# Designing a minibinder against a DUF2203 family protein

The target was a DUF2203 family protein from Chloroflexota, possibly a single domain of it.

Target sequence: MASEAKTMAVPRADVLRRLDRLIAEMSAVREELSRLEVARPPSAQVVEWAQKVNAAINDQTLSPEERMEVINSVPAPLRHAVAAECYRTNENVTFGWAATIAGVLSFEVPDLLRAHGVEPEFA

Starting minibinder: MSSKREAKLLDEFYLLFMSEMSERREELRQLSEEERRELLRRVAEEVKEKLAGEYVAEASSGDSSAAREFRSVYRRFYSQIDKHPDKIIAYVLR

Here is the predicted structure of the unmutated complex.
Amino acid sequence: MASEAKTMAVPRADVLRRLDRLIAEMSAVREELSRLEVARPPSAQVVEWAQKVNAAINDQTLSPEERMEVINSVPAPLRHAVAAECYRTNENVTFGWAATIAGVLSFEVPDLLRAHGVEPEFA
Amino acid sequence: MSSKREAKLLDEFYLLFMSEMSERREELRQLSEEERRELLRRVAEEVKEKLAGEYVAEASSGDSSAAREFRSVYRRFYSQIDKHPDKIIAYVLR
């Protein structure tokens, strides 16, 4: 091991350059994965939860407590994606409803929607 | 018609307001906390003025209820941003 230092001096510099390139490639892949997350369509699970939540929001016979029970049953990791899908597919879901579904404040909704490929709409 | 229009107007308030606040990010960094809250209130009023004519005009089949709807929505919007102004400012500056 120690006797290799002489033979490794030139290959050591090459190995370090290769390591730097790998780190850069890994960083680029990580960044690309982040962009893919923004661009990809919702999963079937997200779509199914969005349908349940939309049905609860649209059902005028439900109490506020009954609607919140459905919303709070959405698995926590899915709440942002479900909120964006509800906004996209249900004209009754406004920023207020999207914020409630996602567990965020209403002023955070535009960025949340954009993160899921959904553009905020105007009247 | 009224509840759907009002909800879309409220969304428009949030959207435009956050856009205007984001444009002032660098100015906000240089201000004291009290000055930041004052700027936030000023931006809210500017957004109100920009939207007032357009909303009334869109609803303008001579309908005075459009003006009442607009004022009601602005009060809702303002009460929400005024409840936690520091959270909004921190969000813009993040």
């Amino acid at each position: 091991m120690a006797s290799e230092a002489k033979t490794m001096a030139v290959p050591r510099a090459d190995v370090l350059r290769r390591l730097d390139r790998l780190i850069a490639e890994m960083s680029a892949v990580r960044e690309e994965l982040s962009r893919l997350e923004v661009a990809r369509p919702p999963s079937a699970q997200v779509v199914e939860w969005a349908q349940k939540v939309n049905a609860a929001i649209n059902d005028q016979t439900l109490s506020p407590e009954e609607r919140m029970e459905v919303i709070n049953s959405v698995p926590a990791p899915l709440r942002h994606a479900v909120a964006a899908e509800c906004y996209r597919t249900n004209e009754n879901v406004t920023f207020g409803w999207a914020a409630t579904i996602a567990g965020v404040l209403s002023f955070e909704v535009p960025d949340l929607l954009r993160a899921h490929g959904v553009e905020p709409e105007f009247a | 018609m009224s509840s759907k229009r009002e909800a879309k107007l409220l969304d428009e308030f949030y959207l435009l307001f956050m856009s205007e606040m984001s444009e002032r990010r660098e100015e906000l960094r240089q201000l004291s906390e009290e000055e930041r809250r004052e700027l936030l209130r000023r931006v809210a009023e500017e957004v109100k003025e920009k939207l007032a004519g357009e909303y009334v005009a869109e609803a303008s089949s001579g309908d005075s209820s459009a003006a009442r709807e607009f004022r009601s929505v602005y009060r809702r919007f303002y009460s929400q941003i005024d409840k936690h102004p520091d959270k909004i400012i921190a969000y813009v500056l993040r």

All structures and binding effects here were computed, and they would need confirming by experiment.

## Trial 1: I88Y

Ile88, in the binder's fourth helix, rested against target Phe107. In the calculation, swapping it for tyrosine appeared to compromise binding severely. No reliable bound arrangement emerged, so the new contacts were unknown. A long ring with a polar tip may not have fitted the space that a compact aliphatic side chain had filled.

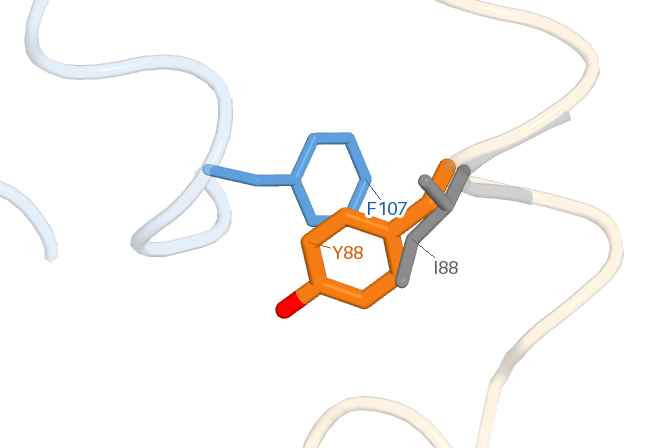
I88Y laid onto the earlier pose near target Phe107, with the old side chain gray, the new one orange and target residues blue. Here and below, any dashes link polar atoms that lie close in one sampled model; the text goes by what most predictions agree on, which may be fewer bonds.

## Trial 2: L15I

Leu15, in the binder's first helix, lay against target Pro110, Pro120 and Phe122. Predicted binding under L15I was preserved. Isoleucine kept Pro120 and Phe122 and traded Pro110 for Phe95, suggesting that this nonpolar patch could accept either shape. With nothing gained, the starting design remained the baseline, the best design so far.

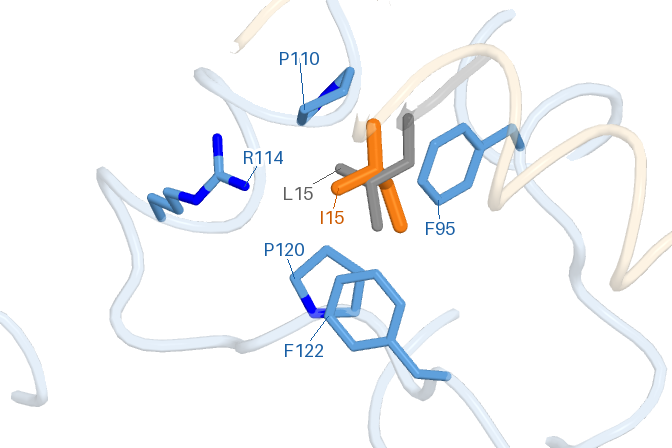
L15I among target Phe95, Pro110, Pro120 and Phe122.

## Trial 3: Q80W

Gln80, in the binder's third helix, had no stable contact with the target. With tryptophan there, the target was expected to be held far more weakly. The model could not place this variant with confidence. Position 80 lay near target residues 105 to 107, so the large indole may have crowded the interface.

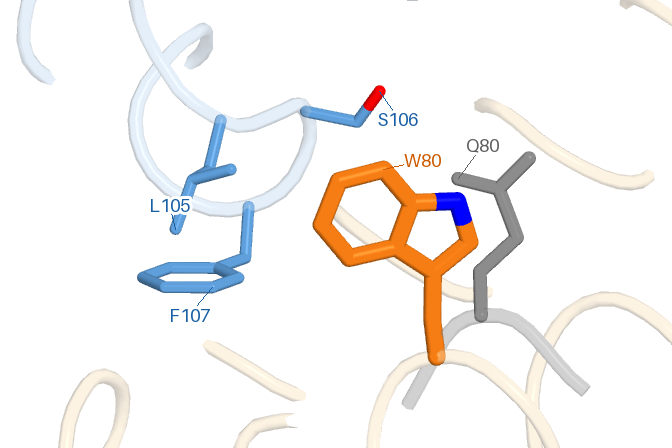
Q80W near target Leu105, Ser106 and Phe107.

## Trial 4: E12F

Glu12, in the binder's first helix, leaned on target Phe122. Our model estimated that E12F left binding essentially unchanged. The new ring also met Phe122, and the binder shifted on the target. Pairing two aromatic rings apparently brought no net benefit here, and the swap was not kept.

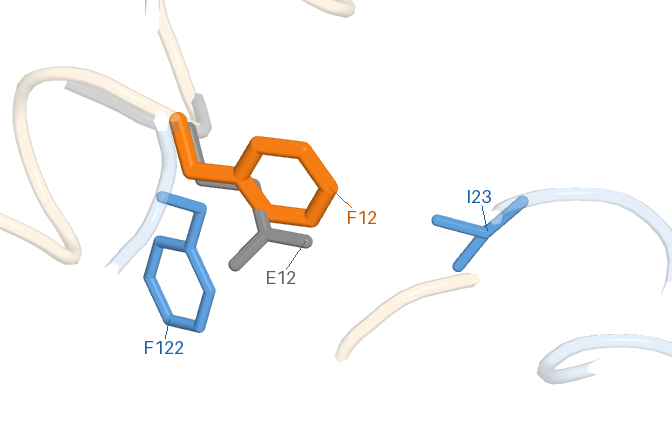
E12F with target Ile23 and Phe122, the old binder laid onto the new pose.

## Trial 5: D11G

Asp11, in the binder's first helix, touched target Thr94 and Phe95 and hydrogen-bonded to the Phe95 backbone. Once it became glycine, the binder was predicted to grip more loosely than the baseline. Glycine only grazed Phe95 and Phe122. Losing the hydrogen bond was a likely cause, and glycine's flexibility may also have weakened the helix.

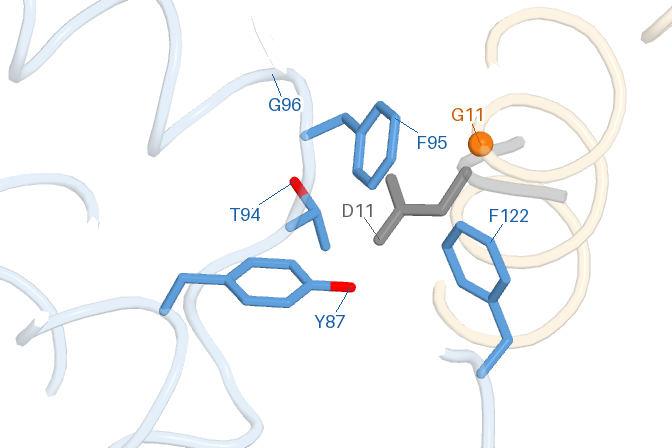
D11G beside target Thr94, Phe95, Gly96 and Phe122.

## Trial 6: D11V

The same binder aspartate, with its bond to the target's Phe95 backbone, was next swapped for valine. What D11V did, in the model, was reduce binding sharply. No trustworthy complex was found. Valine's side chain cannot form hydrogen bonds, and its branch close to the backbone may have made it more disruptive than having no side chain at all.

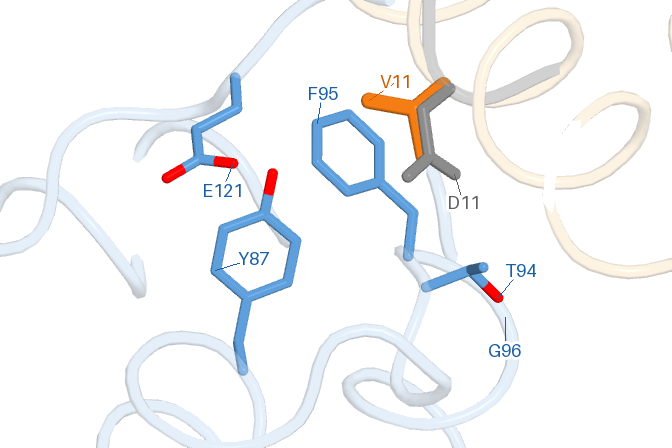
D11V laid onto the earlier pose near target Thr94, Phe95 and Gly96.

## Trial 7: Q30R

Gln30, further along the binder's first helix, made no lasting contact with the target. Computationally, Q30R appeared to be neutral. Arginine found no partner either, so the added charge was probably too remote to matter. The baseline stayed as it was.

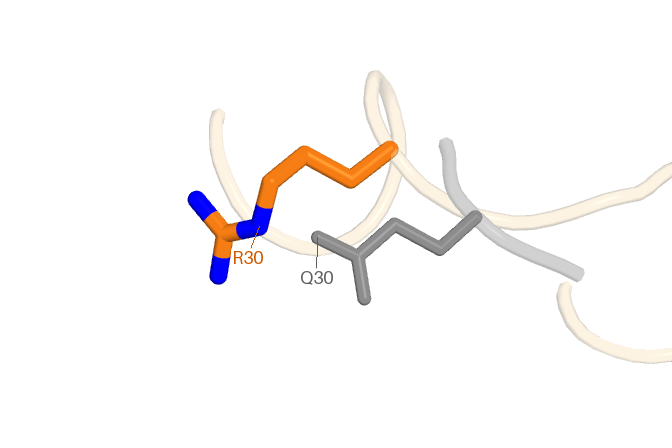
Q30R, with no target residue close enough to be drawn.

## Trial 8: Y14D

Tyr14, in the binder's first helix, lay across target Phe95, Ser106 and Phe107. Modelled binding under Y14D was impaired.

Aspartate still touched both phenylalanines and formed a hydrogen bond to Ser106. Elsewhere on the binder, Gln80 also bonded to Ser106, and Phe17 and Phe77 reached Phe107, while Tyr91 lost it. These gains evidently did not make up for replacing a broad ring with a small charged group between two aromatic residues.

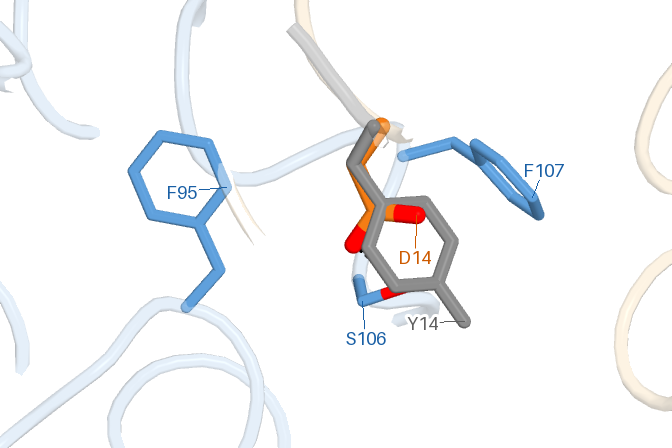
Y14D with target Phe95, Ser106 and Phe107.

## Trial 9: D11Y

This swap put tyrosine in place of binder Asp11, the neighbor of target Thr94 and hydrogen-bond partner of Phe95. Were D11Y adopted, the model indicated, the target would be held more weakly.

The ring spread over target Phe95, Pro110, Pro120 and Phe122, but the backbone bond was gone and the binder shifted. Binder Lys4 gave up its salt bridge with Glu91 to touch Phe122 and bond to the Ala123 backbone. Binder Ala7 also reached Phe122, while Leu15 lost it. The wider nonpolar contact seemed a poor exchange for the original polar anchors.

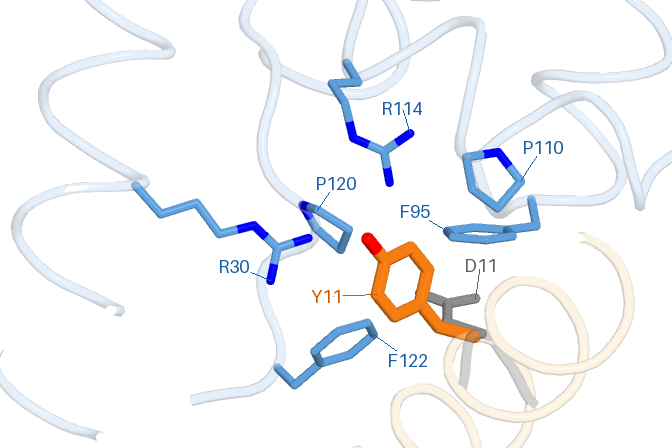
D11Y with target Phe95, Pro110, Pro120 and Phe122, the old binder laid onto the new pose.

## Trial 10: S22K

Ser22, in the binder's first helix, had no steady partner on the target. Our model estimated that S22K boosted binding. Lysine formed a salt bridge with target Asp111, which binder Tyr91 and Arg94 had already engaged in the starting design. The longer, positive side chain probably helped by reaching an acid that serine could not. This variant became the baseline.

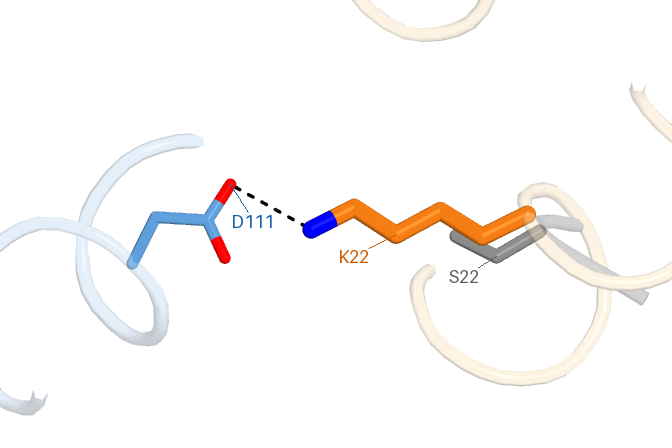
S22K beside target Asp111.

## Trial 11: H84E

His84, in the loop before the binder's fourth helix, was not in regular contact with the target. With H84E made, the binder was expected to grip about as tightly as the baseline. Glutamate engaged nothing either, which probably explained the indifference, and histidine was retained.

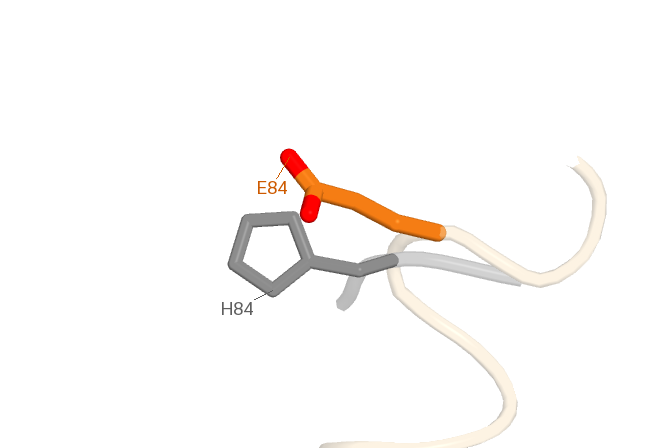
H84E, with no target residue near enough to be shown.

## Trial 12: K22R

The binder's newly introduced Lys22 formed a salt bridge with target Asp111. What swapping it for arginine did was reduce predicted binding. Arginine made the same bridge, so the contacts did not explain the loss. Its broader, flat tip may have fitted less well around Asp111, and lysine stayed.

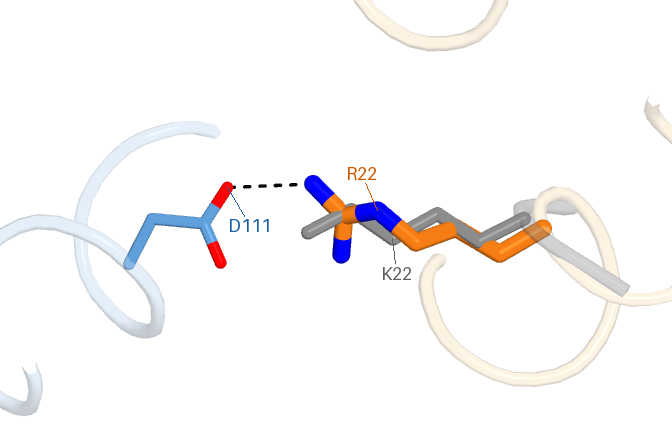
K22R beside target Asp111.

## Trial 13: K4V

Lys4, near the start of the binder's first helix, formed a salt bridge with target Glu91. In the prediction, K4V appeared to be neutral. Valine had no steady target contact, but binder Ala7 settled against Thr94, which may have offset the lost bridge. The swap was not carried forward.

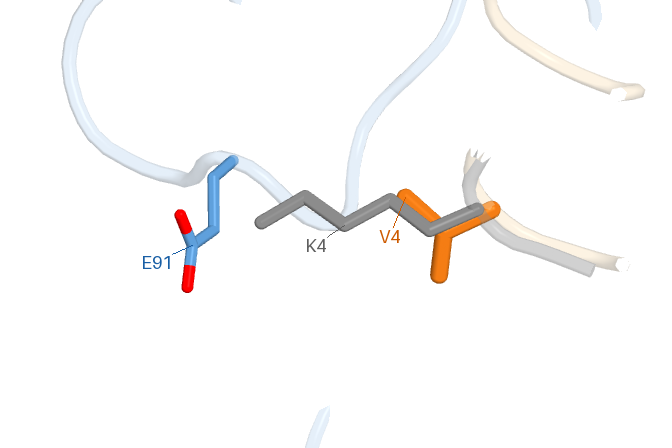
K4V near target Glu91.

## Trial 14: K87R

Lys87, in the binder's fourth helix, only brushed target Leu105 and Phe107. Computed binding under K87R was improved. Arginine lay properly against Leu105, with no new salt bridge. Since the charge was unchanged, the benefit probably came from shape, as arginine's long stem and flat end can cover nonpolar surface. The baseline now carried S22K/K87R.

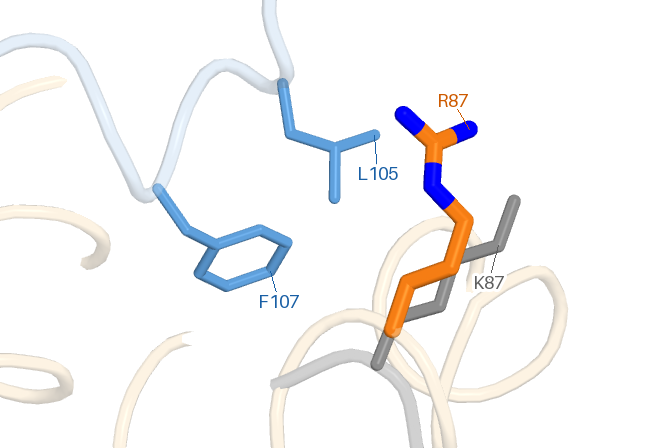
K87R with target Leu105 and Phe107.

## Trial 15: K4V

Binder Lys4, still paired with target Glu91, was swapped for valine again, now on the baseline containing Arg87. With this swap adopted, the target was predicted to be held more weakly.

Valine again found no partner, and this time Ala7 gained no contact with Thr94. That fitted the idea that the bridge was useful and its loss had earlier been compensated, although the contacts did not show why the two backgrounds differed. Lys4 was kept.

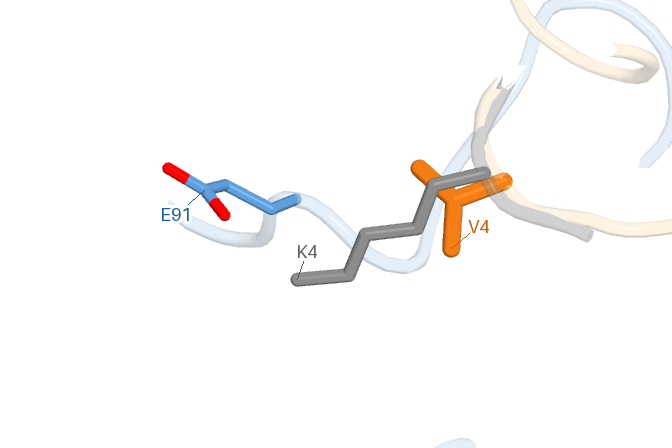
K4V on the Arg87 baseline, near target Glu91.

## Trial 16: E12S

Binder Glu12, still resting on target Phe122, was swapped for serine. Our model estimated that E12S strengthened binding.

Serine kept the Phe122 contact and added a hydrogen bond to the backbone of Ala123, while binder Leu15 gained contact with Phe95. A small polar residue may have let the helix sit more snugly against the end of the target chain. Removal of the negative charge seemed insufficient as an explanation, because phenylalanine had removed it too without benefit. The baseline became E12S/S22K/K87R.

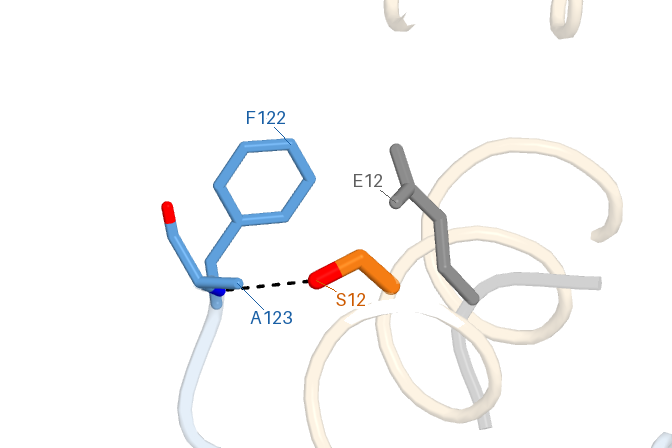
E12S with target Phe122 and Ala123.

## Trial 17: D11I

In this baseline, binder Asp11 still touched target Phe95 and bonded to its backbone. Once it was swapped for isoleucine, the binder was expected to grip far more loosely.

Isoleucine contacted Phe95 and Phe122 but could not make the hydrogen bond. The binder also lost the Lys4 bridge to Glu91, the Ser12 bond to Ala123 and the Leu15 contact with Phe95. Asp11 therefore seemed to position this whole stretch of helix. Every replacement lowered predicted binding, and the two β-branched ones, valine and isoleucine, lowered it most.

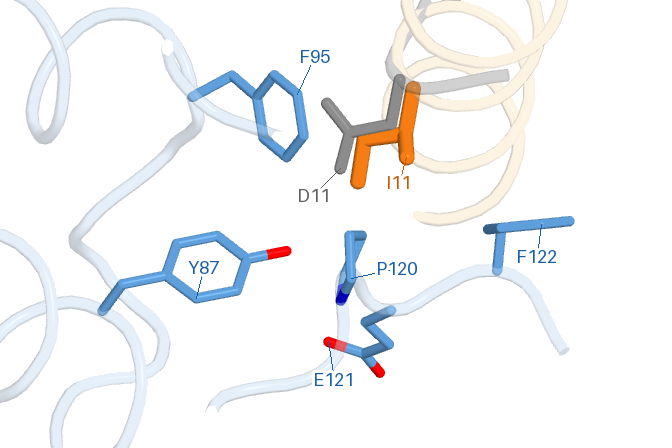
D11I with target Phe95, Pro120, Glu121 and Phe122, the old binder laid onto the new pose.

## Trial 18: M18F

Met18, in the binder's first helix, was one of several residues surrounding target Phe107. What M18F did, by the model's estimate, was reduce binding greatly.

The new ring still touched Phe107, but binder Phe17, Phe77 and Gln80 all lost it. New contacts from binder Tyr91 to Phe107 and from Ala7 to Thr94 did not compensate. Flexible methionine had probably molded itself to the pocket, whereas a rigid ring pushed Phe107 away from its other partners. The swap was not kept.

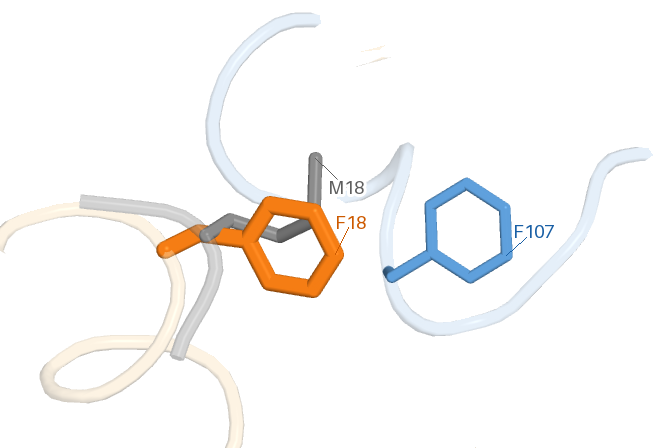
M18F against target Phe107.

## The resulting design

The best design carried E12S/S22K/K87R. It was predicted to bind far better than the starting design, and its interface was modelled with confidence.

Final sequence: MSSKREAKLLDSFYLLFMSEMKERREELRQLSEEERRELLRRVAEEVKEKLAGEYVAEASSGDSSAAREFRSVYRRFYSQIDKHPDRIIAYVLR

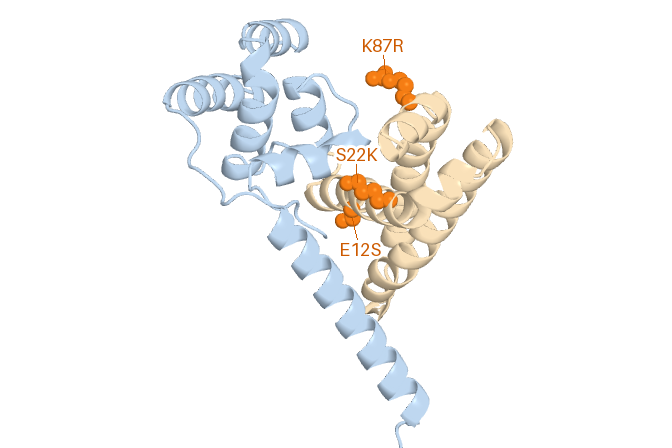
The whole final complex, with the target pale blue, the binder pale orange and the side chains that differ from the start as orange spheres.

## What this target wants from a binder

The predictions favored a close-fitting, largely nonpolar pocket for target Phe107, built from binder Tyr14, Phe17, Met18, Phe77, Gln80, Ile81 and Ile88. They disfavored new aromatic bulk at positions 18, 80 and 88, and the replacement of Tyr14 with a small acid. Beside this pocket, binder His84 and Arg87 covered target Leu105, with arginine preferred over lysine at 87.

On the patch formed by target Phe95, Pro110, Pro120 and Phe122, the model favored an aliphatic residue at binder position 15, where leucine and isoleucine served about equally. Next to it, small polar side chains that bonded to the target backbone did best: Asp11 to Phe95 and Ser12 to Ala123. Glycine, tyrosine and especially β-branched residues were choices to avoid at 11.

Around these nonpolar regions, the predictions favored positive charges facing the target's acids. Binder Lys4 paired with Glu91 and Lys8 with Glu121, while Lys22 and Arg94 paired with Asp111, joined by a hydrogen bond from Tyr91. Position 22 called for lysine rather than arginine, and charge added away from the target, at position 30, brought no predicted benefit.